The target was the ferrous iron transporter FeoA-like domain-containing protein from Helicobacter.

Target sequence: MTINSLKDGEYGVIARIDANEKMRERLFSFGLVKSSHIKRVKSSLGGSTILVEIDRSCVALRAEEAESIIIQKG

Starting nanobody (VHH), numbered sequentially: EVQLLESGGGLVQAGDSLRLSCAASGRTSSIGTTGWFRQAPGKEREFVAAILLRLGLAYYADSVKGRFTISRDNAKNTVYLQMNSLKPEDTAIYYCAAEVGDEYVMSLRADEYDYWGQGTQVTVSS

Predicted complex (target, then binder):
């Protein structure tokens, strides 16, 4: 499942990232790696951007980035 | 260089509302995130709320979620904190802070913020 399967306030653990190298490197720079705890906070109006909480930061992800992040619901 | 000026603090009773303002001047285009922190006497500075200025997406500490709303006014380079249903435990000095950098990432930690205002006192009596 992906972050899109979560409701606001729910969290998961990243199992893998199914993205090309460029997108994976960008996500890694935000701290989005296997075993990271990620919490869905809210989405923009229209759903194009999703705010997630990771460790001690919040990151705004584009929808295509969020779809590439495979999680196990916690 | 960025300068932040808070205003709107004061003494109110429990249940009242206050609106804080944080006006930014200087190189404001470099700011990705503006946030509010607060510090009660004898306690560590704690995160209250922050907003990604470009995207308008906000994040709130659990203790204020549903009562406080952070917003921005692009024309005035100003961020607001609307504080409703105030409680005595909200009593603190409130600081505005700005983080230079990425428009997509906000820190929840005070030590990651680059610029700070002087603080404004909010006192909520019971």
């Amino acid at each position: 499942m992906t972050i899109n399967s979560l409701k606001d306030g729910e969290y998961g653990v990243i199992a893998r990232i199914d993205a090309n190298e460029k997108m994976r490197e960008r996500l890694f720079s935000f701290g989005l790696v296997k075993s990271s705890h990620i919490k869905r906070v809210k989405s923009s109006l229209g759903g194009s951007t999703i705010l997630v909480e990771i460790d001690r930061s919040c990151v705004a992800l584009r929808a295509e980035e969020a779809e590439s992040i495979i999680i196990q619901k916690g | 260089e960025v300068q932040l000026l808070e205003s709107g603090g004061g003494l109110v009773q429990a249940g009242d509302s206050l609106r804080l303002s944080c006006a930014a001047s200087g190189r404001t285009s470099s700011i990705g995130t503006t946030g509010w922190f607060r510090q009660a006497p004898g306690k560590e500075r704690e995160f209250v709320a922050a907003i990604l200025l470009r995207l308008g997406l906000a994040y709130y500490a659990d203790s204020v979620k549903g009562r406080f709303t952070i917003s921005r006014d692009n024309a005035k380079n100003t961020v607001y904190l609307q504080m409703n249903s105030l409680k005595p435990e909200d009593t603190a000095i409130y600081y505005c802070a700005a983080e230079v950098g990425d428009e997509y990432v906000m820190s929840l930690r005070a030590d990651e913020y680059d610029y700070w205002g002087q603080g404004t006192q909010v006192t909520v009596s019971s």

Nothing was measured in the laboratory; all structures and effects on binding were computed.

Relative to the starting baseline, L108F in CDR3 was predicted to leave complex formation about the same. The leucine had lain against target E53, R56, S57 and C58, with a backbone hydrogen bond to R56. The phenylalanine variant could not be placed reliably, and it was not kept.

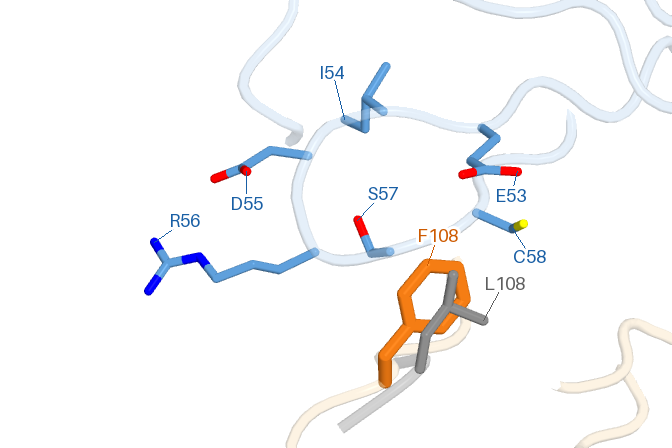
Binder L108F near target E53, R56, S57 and C58, with the old side chain gray, the new one orange and target residues blue. Here and below, any dashes link polar atoms that lie close in one sampled model; the text goes by what most predictions agree on, which may be fewer bonds.

The next design carried L57Y in CDR2, and predicted affinity worsened. The leucine had rested on target S44 and L51. With no dependable model of the tyrosine complex, the cause was unclear, and leucine stayed.

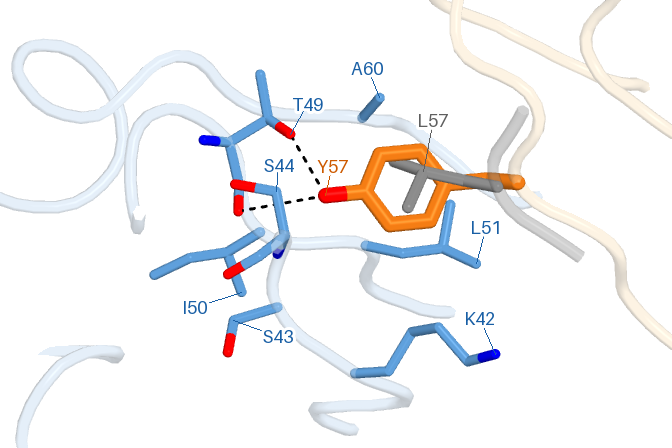
Binder L57Y near target S44, T49 and L51.

According to the prediction, the CDR3 variant Y104Q bound better than the baseline. The tyrosine had contacted only target A60, through packing and a backbone hydrogen bond. Glutamine preserved that bond, made another to the A60 backbone, packed against target F30 and hydrogen-bonded to target R26, R62 and E65. Its amide, both donor and acceptor, probably suited this mixture of charges. Binder D102 also gained a salt bridge to R26 and contact with F30. This design became the baseline.

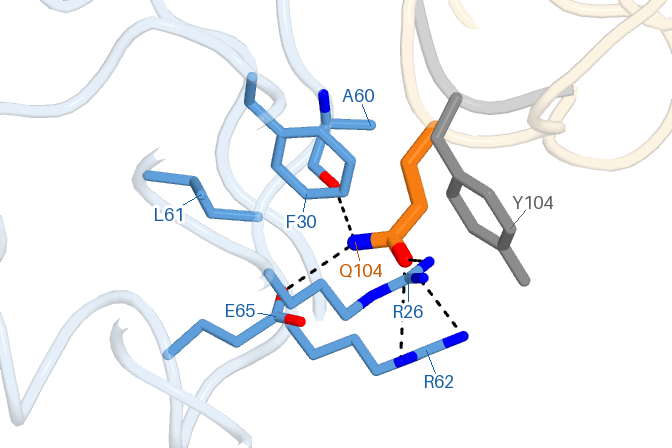
Binder Y104Q near target R26, F30, A60, R62 and E65.

L108I seemed to diminish modelled affinity sharply. Leucine had paired with the backbone of target R56 and packed along R56, S57 and C58. Isoleucine branches closer to the main chain and may have disturbed that pairing, though no reliable structure showed this. It was dropped.

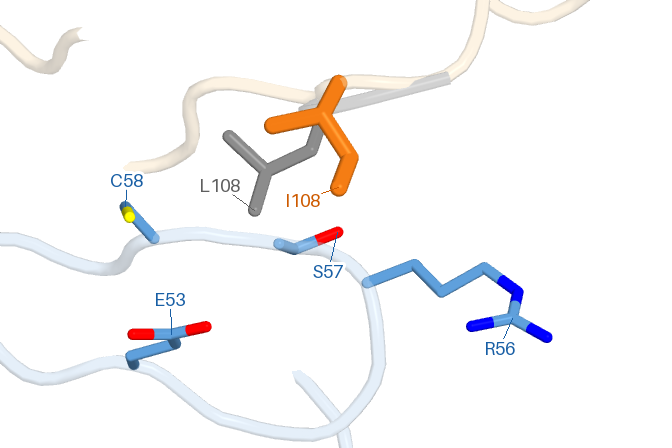
Binder L108I near target R56, S57 and C58.

Relative to the baseline, Y59N+R109N was predicted to strongly disfavor complex formation. In CDR2, Y59 had covered target V41, E53 and C58 and hydrogen-bonded to E53. In CDR3, R109 had touched target R56 despite their shared positive charge. Losing the ring may have outweighed any relief of repulsion, but the binding geometry was uncertain and the effects were inseparable. Neither substitution was kept.

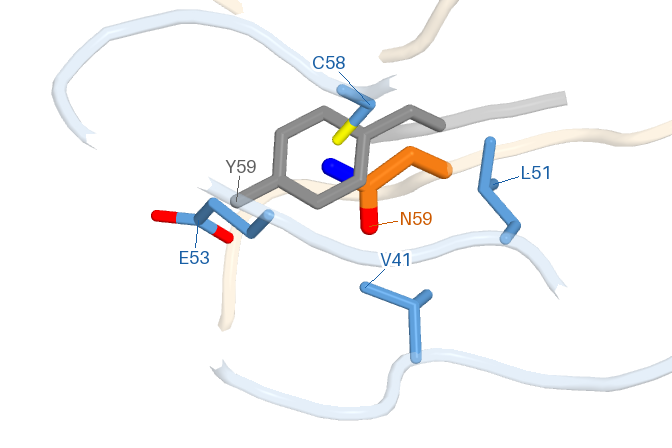
Binder Y59N near target V41, E53 and C58.

With L52K+Q104I, computed affinity fell steeply. Binder L52, in CDR2, had only grazed target L51 and A60, nonpolar neighbors with little to offer a lysine. Isoleucine at 104 could not reproduce the amide's hydrogen bonds. Either change could have been responsible, and no trustworthy arrangement emerged. The baseline stood.

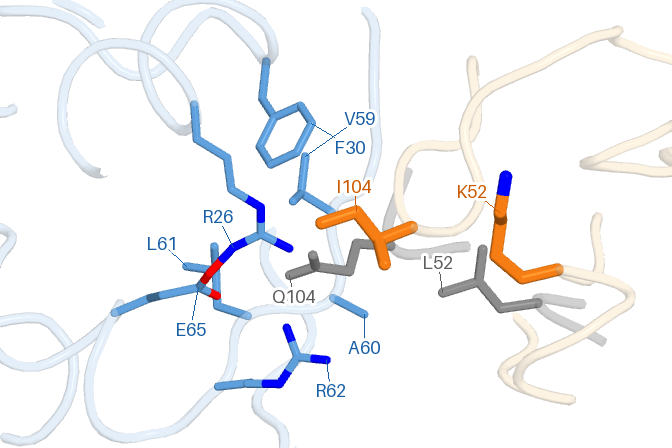
Binder Q104I and L52K, with target R26, F30, A60, R62 and E65.

The Q104G variant was predicted to bind far worse than the baseline and was discarded. Its position on the target was unresolved, but glycine lacked the side chain that had reached target R26, F30, R62 and E65. Retaining the backbone groups that paired with target A60 was apparently insufficient.

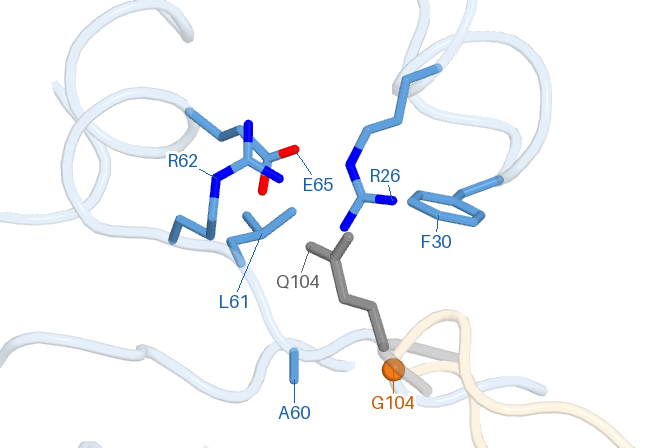
Binder Q104G near target R26, F30, A60, R62 and E65.

T33V+L57Y seemed to enhance affinity in the model. Binder position 33, in CDR1, made no consistent target contact with either residue. At 57, leucine had touched target S44 and T49, whereas tyrosine spread across S43, L45, T49 and L51 and hydrogen-bonded to T49 and the G46 backbone. A ring bearing a hydroxyl plausibly suited this partly polar loop. Meanwhile, binder D102 lost its contacts with R26 and F30, and Q104 its bond to R62.

Because L57Y alone had fared worse in the starting sequence, its value may have depended on V33, Q104 or both. The paired substitutions entered the baseline together.

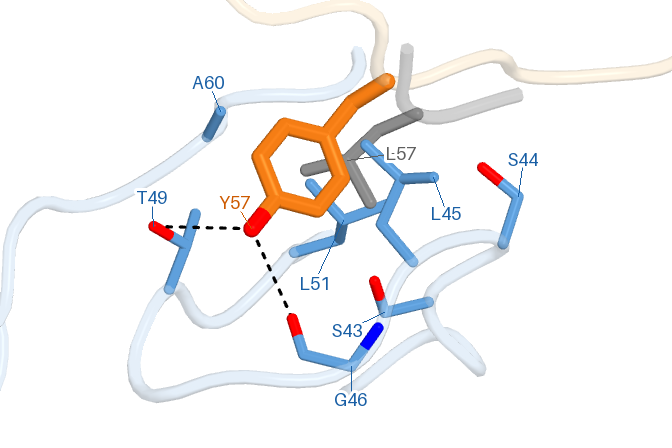
Binder L57Y near target S43, L45, G46, T49 and L51.

Relative to this baseline, M106I in CDR3 was predicted to weigh heavily against complex formation. Methionine had packed on target C58 while their backbones hydrogen-bonded. The shorter, branched isoleucine may have fitted this strand less well, although its complex could not be modelled with confidence. Methionine was retained.

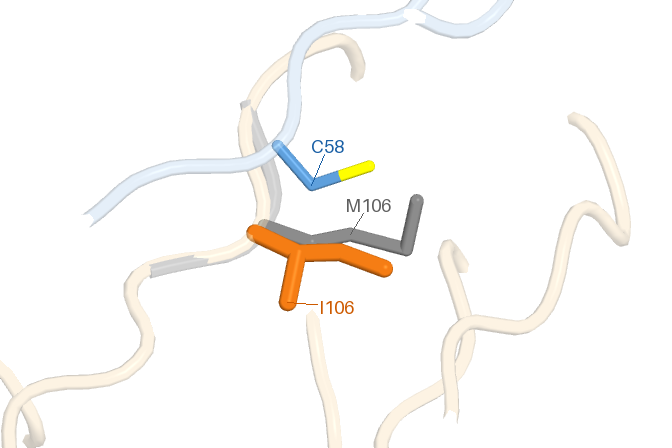
Binder M106I near target C58.

Another design combined Y57L+Q104G, and predicted affinity dropped markedly. It removed both the tyrosine lying across the target loop around G46 and the amide bonded to target R26 and E65, and gave no credible docking. Since Q104G had already been damaging alone, the cost of the reversion at 57 remained unknown. The pair was set aside.

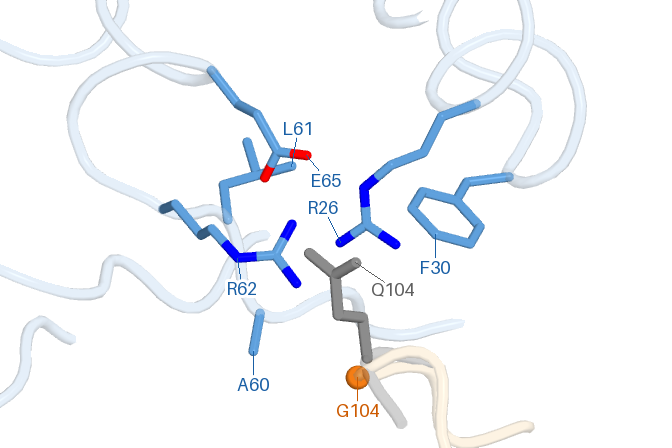
Binder Q104G near target R26, F30, A60 and E65.

According to the prediction, the CDR3 variant E112D bound much as the baseline did. Neither acidic residue made lasting contact with the target, so shortening the side chain probably mattered little. Glutamate stayed.

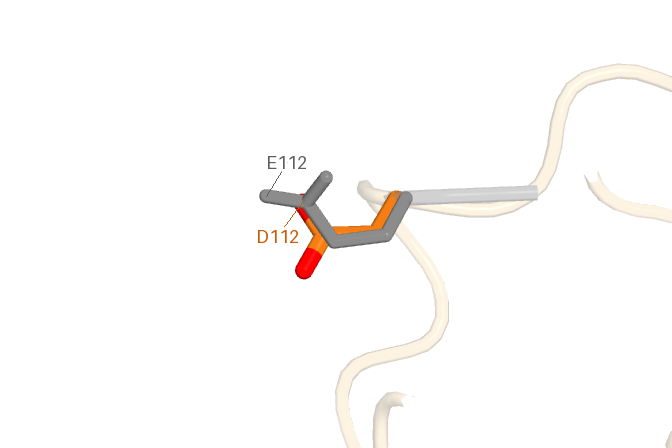
Binder E112D, with no target residue close enough to draw.

L52M seemed to reduce computed affinity greatly. Methionine packed against target A60, which leucine had only brushed, and binder D102 regained its salt bridge to target R26. However, binder Y57 lost its hydrogen bond to the target G46 backbone. These changes did not readily explain so large a decline, and leucine was kept.

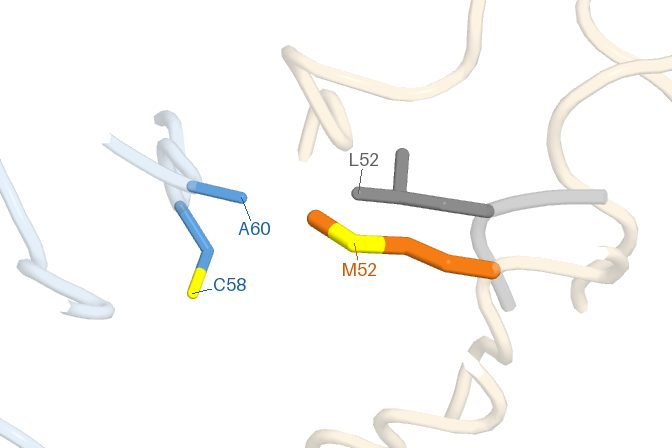
Binder L52M near target C58 and A60.

Compared with the baseline, Y59V was predicted to disfavor complex formation. Valine still touched target C58 but gave up the tyrosine's packing on V41 and E53 and its hydrogen bond to E53. Binder L108 gained contact with E53, while Y57 lost its bond to target G46. Position 59 apparently benefited from the ring's reach and its hydroxyl, consistent with the earlier design containing asparagine there. Tyrosine remained.

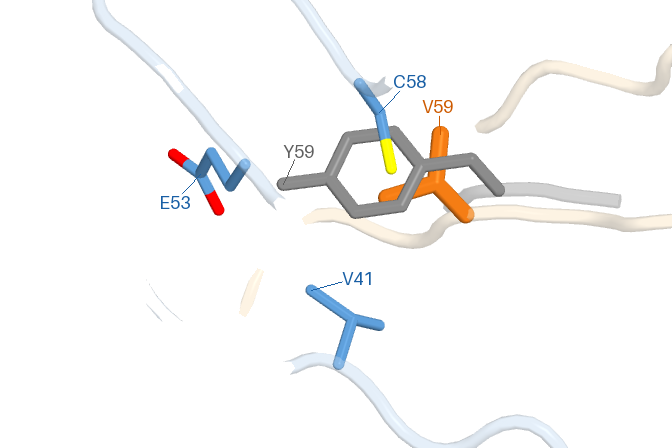
Binder Y59V near target V41, E53 and C58.

With L108G, predicted affinity improved. Glycine surrendered the leucine's packing on target R56 and S57 but preserved the backbone hydrogen bond to R56. Binder Y59 now lay against R56 and S57 and left target V41, and binder R109 stopped packing on R56. Removing the side chain may have made room for Y59 or eased the backbone geometry. With phenylalanine neutral and isoleucine harmful on earlier baselines, shape near the main chain seemed more important than hydrophobic bulk. This design became the baseline.

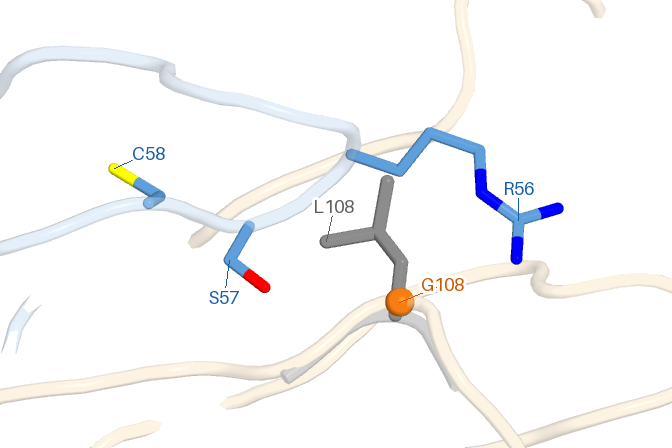
Binder L108G near target R56, S57 and C58.

The CDR3 variant Q104K+S107G was predicted to bind much worse than the baseline. Lysine could not accept hydrogen bonds as glutamine had, and might have been repelled by target R26 even if attracted to E65. Binder S107 had barely reached target R56 and S57, but a glycine beside G108 could have loosened the loop. Without a reliable structure or separate variants, the cause stayed open, and neither change was adopted.

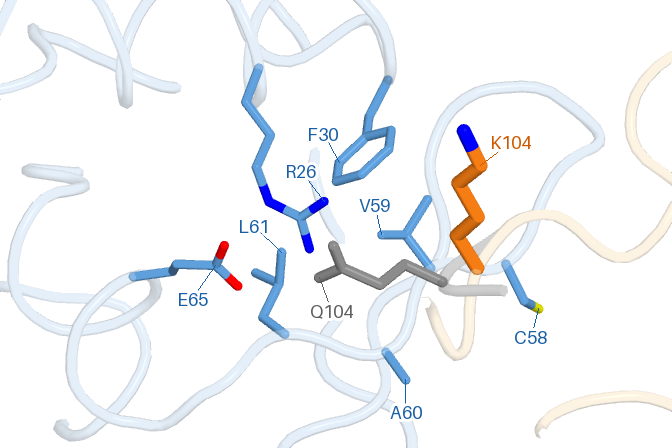
Binder Q104K near target R26, F30, A60 and E65.

M106I, now in the G108 background, seemed to diminish modelled affinity, though less severely than before. Isoleucine kept the backbone hydrogen bond to target C58 but lost methionine's packing on it, supporting the idea of a poorer side-chain fit. Binder Y57 also lost its bond to target G46, while R109 moved away from the like charge of target R56. The baseline was unchanged.

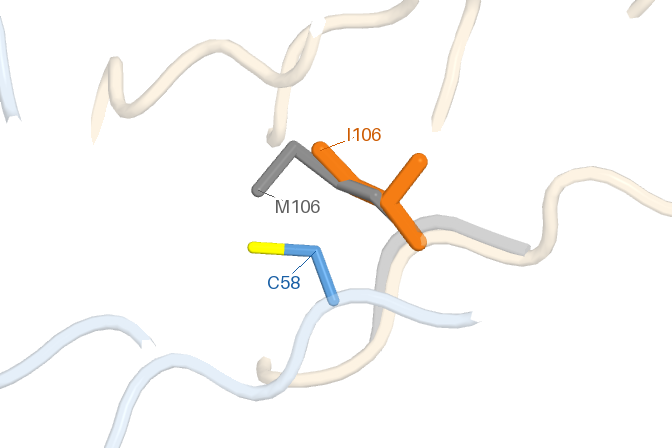
Binder M106I near target C58.

The best design overall carried T33V+L57Y+Y104Q+L108G. It was predicted to bind far better than the starting nanobody, with moderate confidence in the modelled interface.

Final sequence: EVQLLESGGGLVQAGDSLRLSCAASGRTSSIGVTGWFRQAPGKEREFVAAILLRLGYAYYADSVKGRFTISRDNAKNTVYLQMNSLKPEDTAIYYCAAEVGDEQVMSGRADEYDYWGQGTQVTVSS

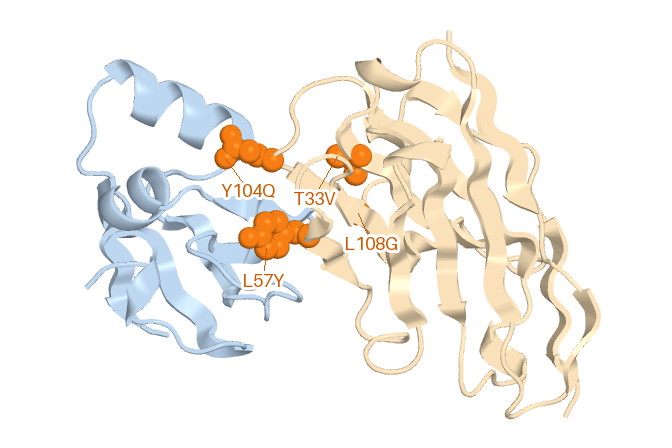
The whole final complex, with the target pale blue, the binder pale orange and side chains differing from the start as orange spheres.

The predictions favored a CDR3 whose backbone paired with target A60, C58 and R56 through binder positions 104, 106 and 108. Along this stretch they preferred glutamine at 104 to bridge target R26 and E65, flexible methionine at 106 to pack on C58, and glycine at 108. Binder V105 supplied nonpolar contact with target F30 and V59, and D102 formed a salt bridge with R26 in the final model, though neither position was varied.

In CDR2, the predictions favored tyrosine at 59 against target E53 and residues R56 to C58, and tyrosine at 57 across the target's G46 loop, the latter only alongside V33 and Q104. They argued against replacing Q104, shrinking Y59, lengthening L52, or placing isoleucine at 106 or 108. Like charges remained between binder R109 and target R56, and between framework K65 and target K39, but no design tested their removal in isolation.